Student: The target is a SelT/SelW/SelH family protein from Anaerolineaceae: MINKLSIEYCVPCQFEKSATDLAAILQDQFGLPKDAITLIPSKKIGTFEVMVNDELIYSKQKSGRLPQPDEIINLILLQKKDRGNG

The starting binder is a nanobody: QVQLVESGGGVVQPGRSLRLSCAASGSISSFNLIGWYRQAPGKQRELVASIITGDGDTNYADSVKGRFTISRDNSKNTMYLQMNSLKPEDTAVYYCYALKAYREGGRPYGPSSYWGQGTQVTVSS

The predicted pose of the binder on its target:
Amino acid sequence: MINKLSIEYCVPCQFEKSATDLAAILQDQFGLPKDAITLIPSKKIGTFEVMVNDELIYSKQKSGRLPQPDEIINLILLQKKDRGNG
Amino acid sequence: QVQLVESGGGVVQPGRSLRLSCAASGSISSFNLIGWYRQAPGKQRELVASIITGDGDTNYADSVKGRFTISRDNSKNTMYLQMNSLKPEDTAVYYCYALKAYREGGRPYGPSSYWGQGTQVTVSS
């Protein structure tokens, strides 16, 4: 169950479109209400970080690239199983 | 270097069945998630079915639920998609997919996604 999701993104890098496109895809895929997704504009260069239910699931700082939306969907599916088991 | 190779596509009439296979060059149990995507002409690529390898839990697109079954044989490093009651809207290129997710020190790295070359499925009278 997704209660909250946030996308922190670098404004100077012009990542806003990537963040809003991803948010729309996730909203549609998981049937999320608009208030479940928070877009967090950031001045930190290169940032694109996705958090679901207070767990960071994707970090561009560590991965070195923007994520494909399919990857985020699959990471969320994996997280739900891990959370459900523990 | 993981390679995924699909087979089993073809042209069939509505109502018929096809079984797709995807052979992996490495162990499929080393991935966190394996599955099938499809892309019809002019449409976005969509997830069709997936297996979470750790517990075998499956997910299906609503449009294929009850008609398609994903399965795997770990000893053969192969996954399958059984497609029954095929409809014209199932016409697409079907892609085998695998994902490996990494964590180090509690922080996520990657993931790494692996795609097959695609196999055409055409449902037409």

Where do they meet?

Tutor: Mainly along a target helix carrying D70, E71, N74, L75, L78 and K81, and at the strand from L56 to S59, with K62 and R65 nearby. The binder's CDR1, CDR2 and framework face the helix, while CDR3 spans helix and strand. Numbering runs sequentially along each chain, without an antibody scheme. All structures and outcomes here are computed predictions, untested by experiment.

Student: Does binding get worse or better with P111->A and S113->V?

Tutor: Worse, the prediction says. Binder P111 rests against target Y58, E71 and L75, with a backbone hydrogen bond to R65, and binder S113 hydrogen-bonds to target E71. Alanine removes the rigid ring and valine the hydroxyl, but the mutant cannot be placed reliably, so neither can be singled out.

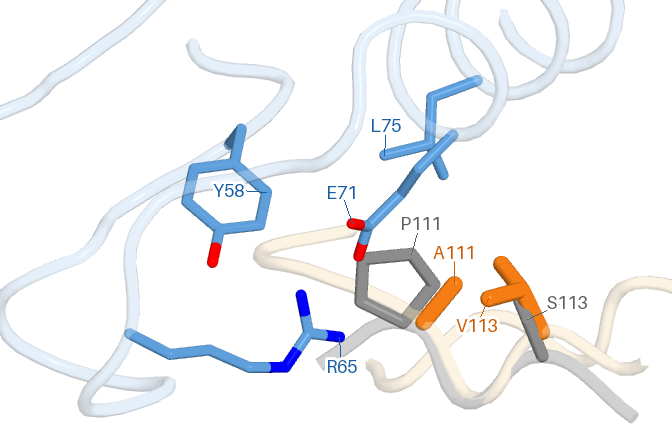
P111->A and S113->V, with old side chains gray, new ones orange, and target Y58, R65, E71 and L75 blue. Only one of the repeated predictions is pictured each time, with dashes for its possible hydrogen bonds; the description keeps to bonds found in a majority of the models.

Student: Suppose someone swaps in L33->N and I52->F. Is that an upgrade?

Tutor: No, a large predicted downgrade, with no dependable binding arrangement. Binder L33 lies against target N74, and binder I52 against target L78 and K81. Making one hydrophobic contact polar while enlarging the other may spoil the fit along the helix.

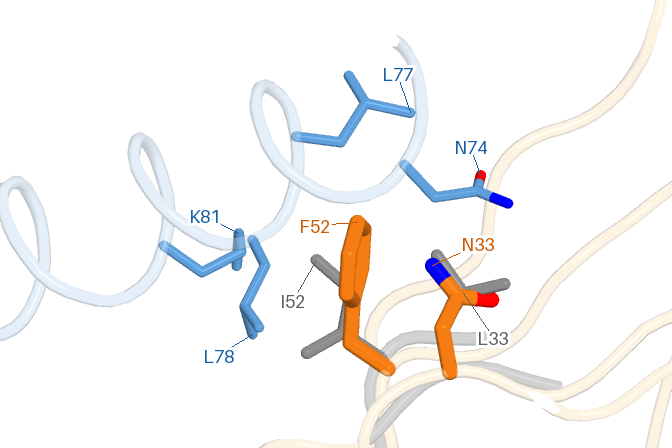
L33->N and I52->F beside target N74, L77, L78 and K81.

Student: Does P108->V undermine what the current lead, still the starting design, does well?

Tutor: Yes, it badly undermines predicted binding. Binder P108 sits on the target strand at L56, I57 and Y58. Valine is also hydrophobic, yet the mutant's placement becomes uncertain, suggesting that proline's shape or its restraint on CDR3 matters.

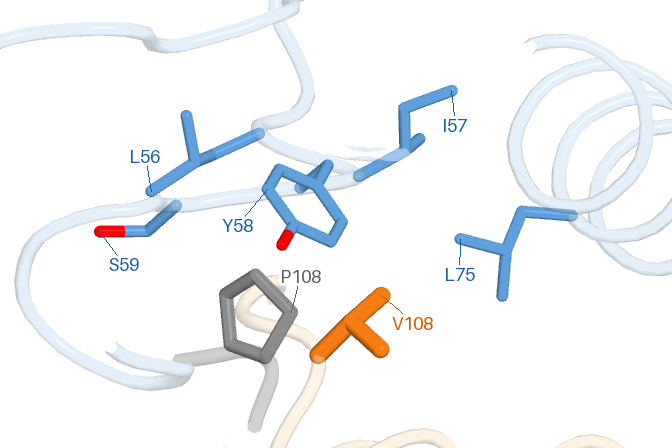
P108->V beside target L56, I57, Y58 and S59.

Student: Is binding worse or better with L33->Y?

Tutor: Far worse, by prediction. Leucine's contact with target N74 gives way to a poorly defined complex. An aromatic ring may be too bulky for this CDR1 position against the helix.

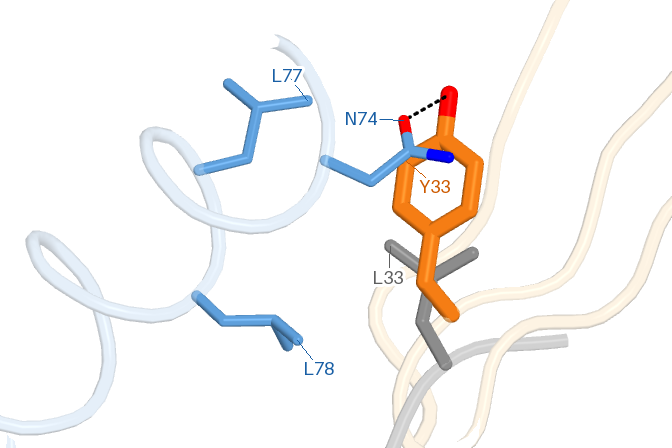
L33->Y near target N74, L77 and L78.

Student: Would I52->Y with D55->E be an upgrade?

Tutor: No, a steep computed downgrade, without a trustworthy fit. In CDR2, I52 meets target L78 and K81, while binder D55 only grazes that lysine. Glutamate keeps the charge, so I suspect the aromatic bulk at 52, though it has not been changed alone.

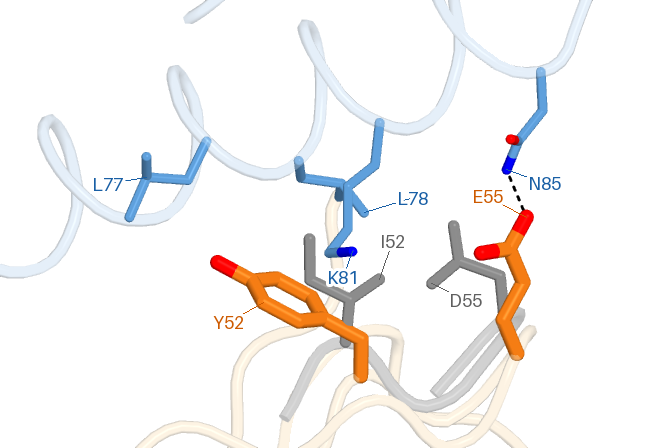
I52->Y and D55->E near target L77, L78, K81 and N85.

Student: Do R103->D and S113->T undermine the current lead?

Tutor: Yes, expected binding falls. Binder R103 makes a salt bridge with target E55 and a hydrogen bond to the L56 backbone; aspartate could repel E55 instead. Threonine might preserve serine's bond to target E71, but the mutant's position is too uncertain to tell.

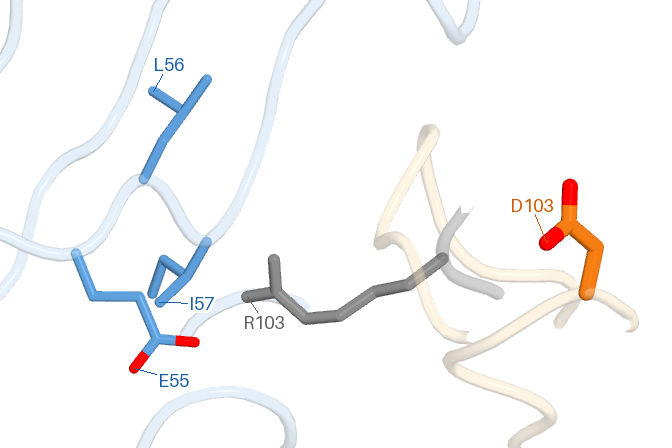
R103->D laid onto the earlier design's pose, near target E55, L56 and I57.

Student: Does binding get worse or better with D57->G, Y97->K and R103->H?

Tutor: Much worse, as modelled, and the complex is unresolved. Binder D57 pairs with target K81, binder Y97 hydrogen-bonds to target N74, and binder R103 pairs with target E55. Disturbing any of these polar links could contribute.

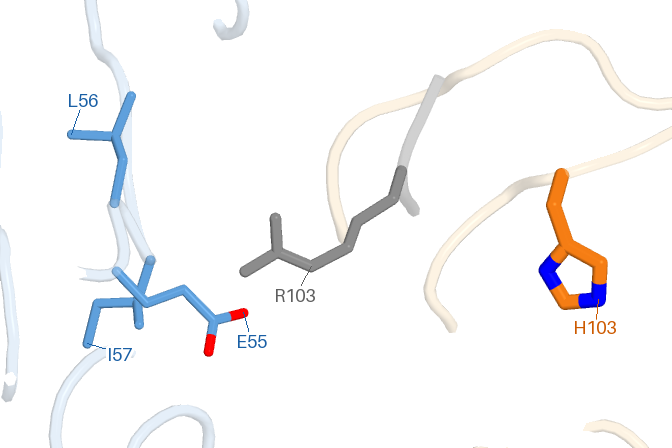
R103->H overlaid on the earlier design's pose, beside target E55, L56 and I57.

Student: Suppose we take N59->S, R103->S and P108->F. An upgrade?

Tutor: No, a major predicted downgrade, with no clear docking. Binder N59 only brushes target L77, but the other mutations remove the charge facing target E55 and the proline against the strand. Losing that proline is already costly alone, making it a plausible contributor.

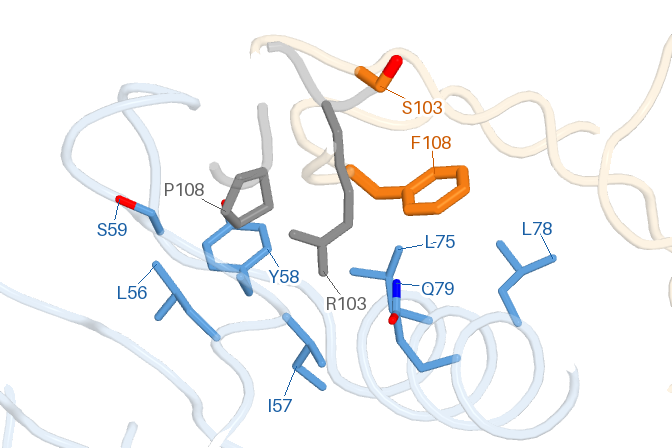
P108->F and R103->S with target L56, I57, Y58, L75 and L78.

Student: Do A101->Q and P111->A undermine the current lead?

Tutor: No, they build on it greatly in the prediction, and this mutant becomes the current lead. Binder A101 hardly reaches target L75 and L78, whereas glutamine lies against both. Binder A111 gives up target Y58 but keeps L75 and the backbone bond to R65.

Elsewhere, binder R103 leaves target E55 and L56 for a salt bridge with D82. Binder E104 pairs with target K62, binder R107 no longer crowds that like charge, and binder D55 settles against target K81. CDR3 seems to reseat with better charge matching, though neither mutation earns sole credit.

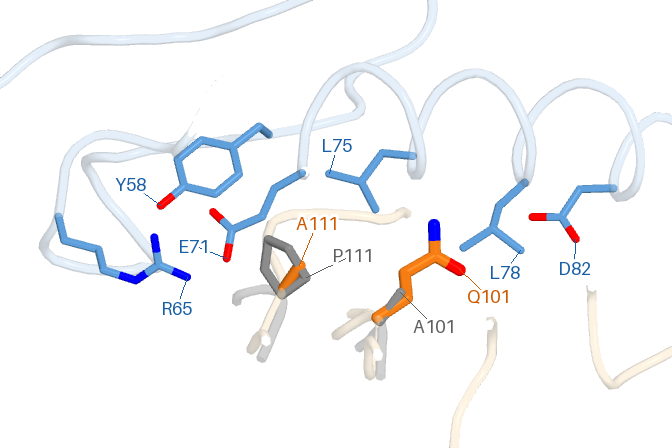
A101->Q and P111->A among target Y58, R65, L75, L78 and D82.

Student: From there, is binding worse or better with Q101->V, R107->K and S113->V?

Tutor: Far worse, computationally. The mutations replace the glutamine against target L75 and L78, an arginine skimming target L56, and the serine bonded to target E71. Without a reliable structure for the mutant, the cause stays open.

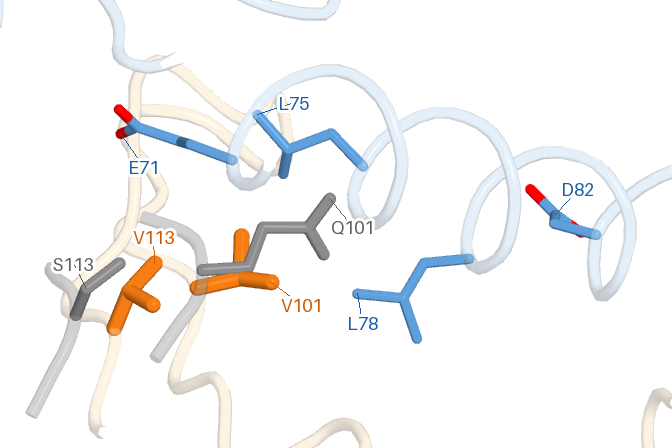
Q101->V and S113->V near target E71, L75, L78 and D82.

Student: Would G54->S with S113->V be an upgrade?

Tutor: No, a predicted downgrade. Binder position 54 has no lasting target contact either way, while V113 still touches target E71 but loses the hydrogen bond. That loss could matter, as could glycine's backbone freedom in CDR2.

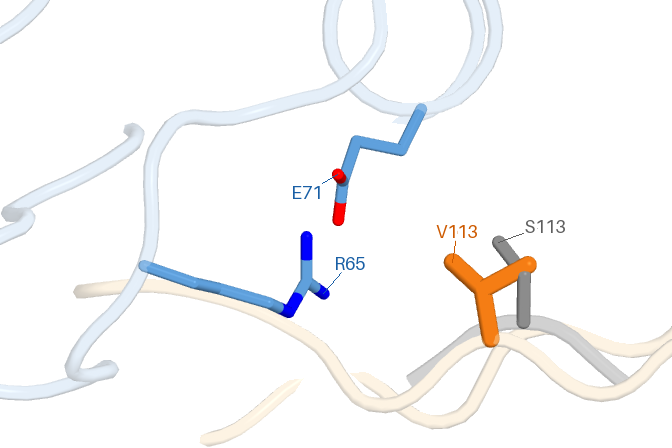
S113->V beside target R65 and E71.

Student: Do Q101->V, Y102->L and R107->K undermine the current lead?

Tutor: No, they improve its predicted binding, and all three carry forward. Binder V101 keeps target L75 but not L78, and neither L102 nor K107 steadily touches the target. Binder Y97 also loses its bond to target N74, and binder P108 its contact with target I57. The contacts don't explain this gain.

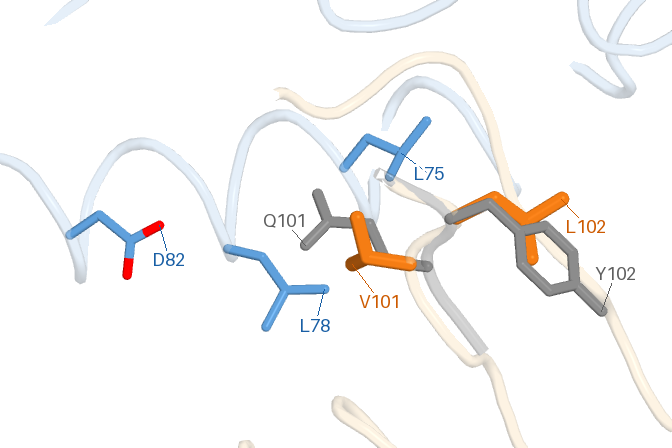
Q101->V and Y102->L near target L75, L78 and D82.

Student: Does binding get worse or better with I52->V?

Tutor: Most likely neither, going by the prediction, so isoleucine stays. Valine retains target L78 and K81 and adds L77. A slightly smaller branched hydrophobe apparently suits this patch about equally well.

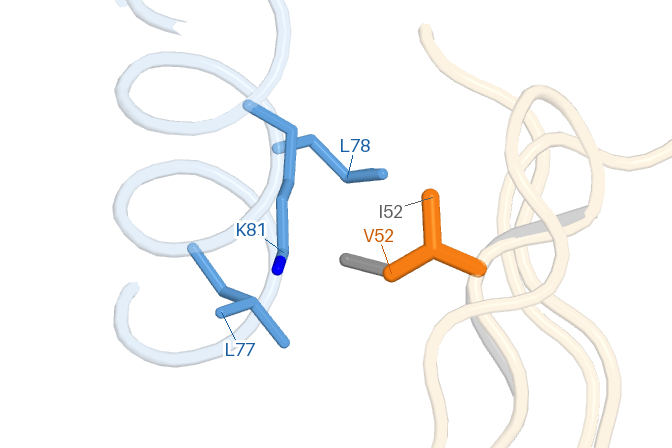
I52->V beside target L77, L78 and K81.

Student: Suppose someone introduces I52->L, D57->E and G110->F. Is that an upgrade?

Tutor: No, a severe modelled downgrade, with no settled placement. The first two mutations preserve the chemistry facing target L78 and K81 but alter its shape. Binder G110 lightly touches target I57, Y58, S63 and L75, where a ring may not fit, although this mutant cannot separate the causes.

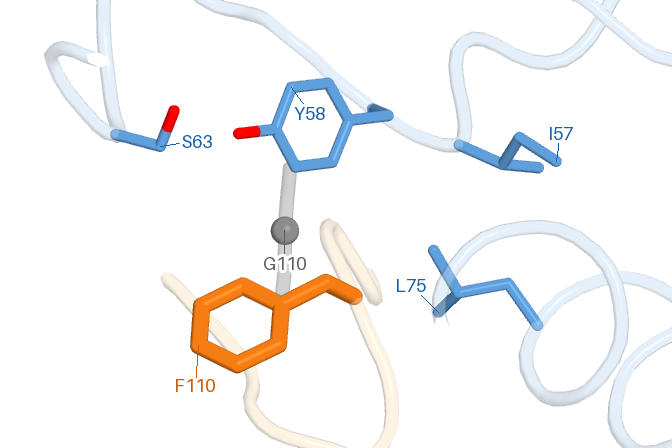
G110->F among target I57, Y58, S63 and L75.

Student: Do L99->D and Y109->Q undermine the current lead?

Tutor: Yes, predicted binding drops sharply and the arrangement becomes doubtful. Binder L99 lies against target E71, so aspartate would bring like charges together. Binder Y109 rests on target K62 and S63, with backbone hydrogen bonds to S59 and S63. Glutamine could make those bonds too, but the ring may help hold the backbone in place.

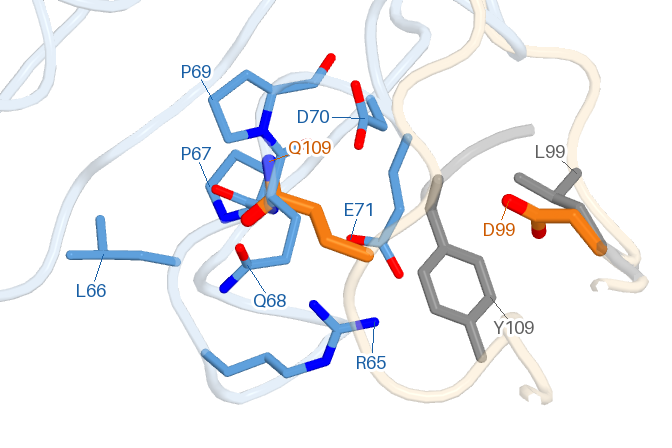
L99->D and Y109->Q laid onto the earlier design's pose, near target R65, P67, D70 and E71.

Student: Is binding worse or better with D55->V, D57->A and Y97->N?

Tutor: Worse, as computed. Both binder aspartates lose their salt bridges to target K81, although alanine still touches it. Binder N97 gains a hydrogen bond to target N74, and binder L33 and Y37 add helix contacts, but CDR3 loses bonds to target S63 and E71 and a contact with L75. The gains apparently cannot offset those losses and the missing charge pairs.

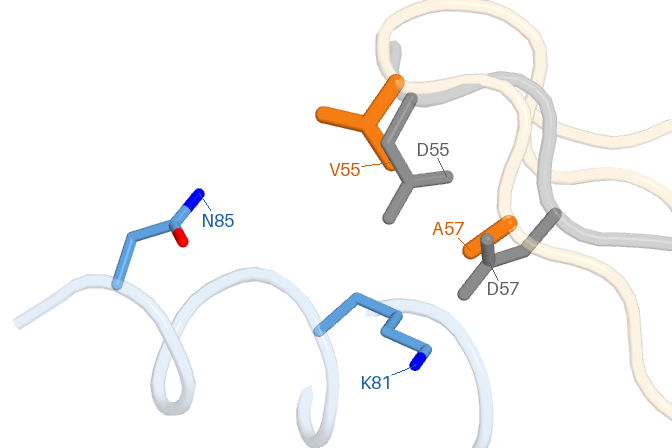
D55->V and D57->A near target K81 and N85.

Student: Would S113->V alone be an upgrade?

Tutor: Yes, a predicted upgrade, and it joins the current lead. Valine gives up the hydrogen bond to target E71 and only skims D70 and E71. Binder Y97 now lies against target D70 and hydrogen-bonds to it and N74. That may outweigh binder R45 losing its salt bridge to target D70, and binder A111 its contact with target E71.

This mutant differs from the much poorer Q101->V, R107->K, S113->V mutant only by Y102->L. Leucine at 102 therefore matters in this background, perhaps by shaping the loop.

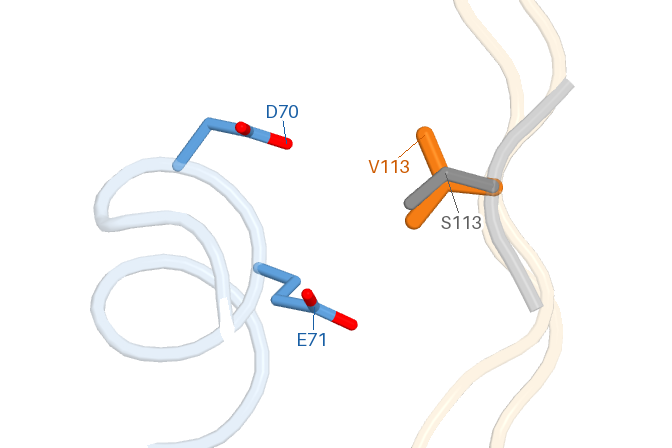
S113->V beside target D70 and E71.

Student: Do L99->R and R103->Y undermine the current lead?

Tutor: Yes, heavily, in a prediction that yields no credible complex. Tyrosine cannot keep binder R103's salt bridge to target D82. Arginine at 99 looks complementary to target E71, but may be too long for the space leucine fills.

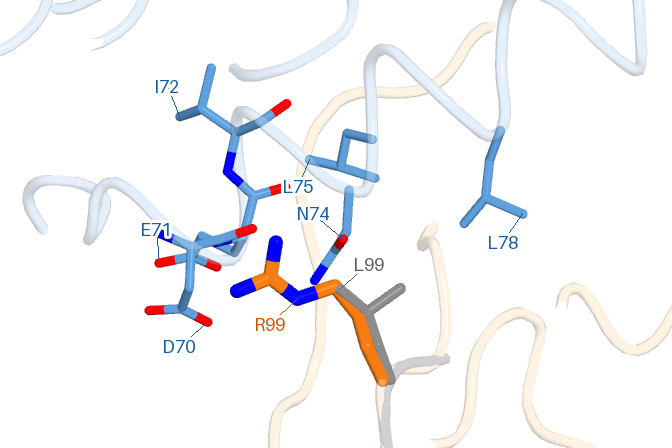
L99->R overlaid on the earlier design's pose, near target D70, E71, N74 and L75.

Student: Does binding get worse or better with I52->Q, N59->M and G110->W?

Tutor: Far worse is the prediction, with the binder's position unclear. Glutamine puts a polar group where isoleucine meets target L78 and K81, while binder N59 has just a glancing contact with target L77 to lose. Tryptophan may crowd the spot where glycine passes target Y58 and S63. The effects cannot be separated.

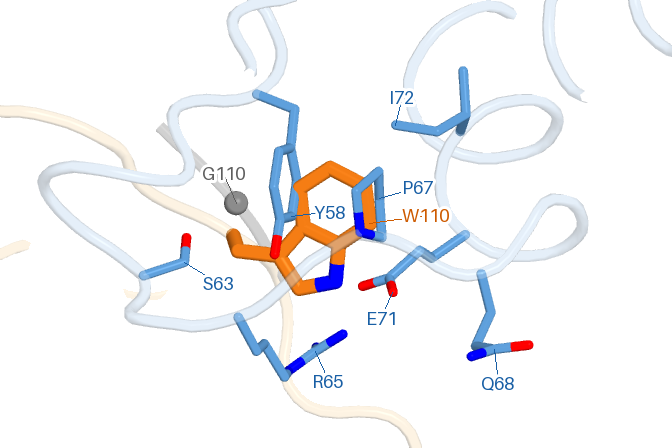
G110->W among target Y58, S63, R65 and E71.

Student: Which design comes out best overall?

Tutor: The one carrying A101->V, Y102->L, R107->K, P111->A and S113->V. Its interface is confidently modelled, and its predicted binding is far better than the start's: QVQLVESGGGVVQPGRSLRLSCAASGSISSFNLIGWYRQAPGKQRELVASIITGDGDTNYADSVKGRFTISRDNSKNTMYLQMNSLKPEDTAVYYCYALKVLREGGKPYGASVYWGQGTQVTVSS

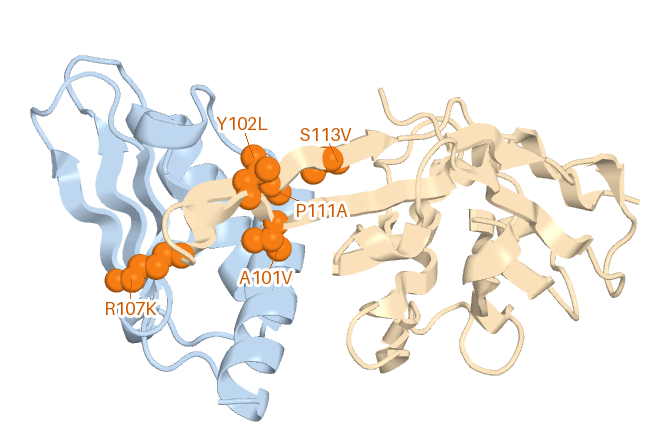
The whole final complex, with the target pale blue, the binder pale orange and side chains that differ from the start as orange spheres.

Student: So what does this target want from a binder?

Tutor: The predictions favor modest aliphatic side chains along the target helix: binder L33 against N74, isoleucine or valine at 52 against L78 and K81, L99 against E71, and V101 against L75. Binder Y37 and Y97 add aromatic contact with target D70 and hydrogen bonds to N74.

Around these, they favor matched charges: binder D55 and D57 for target K81, R103 for target D82, and E104 for target K62. CDR3's shape also appears important, with P108 and G110 retained and Y109 and A111 making backbone bonds to target S59, S63 and R65. Valine at 113 is favored only in context, here alongside L102.

They disfavor tyrosine at binder position 33 and valine at 108. Less certainly, since those mutations come in groups, they argue against aromatics at 52 or 110, a charge at 99, and removing the acidic partners of target K81.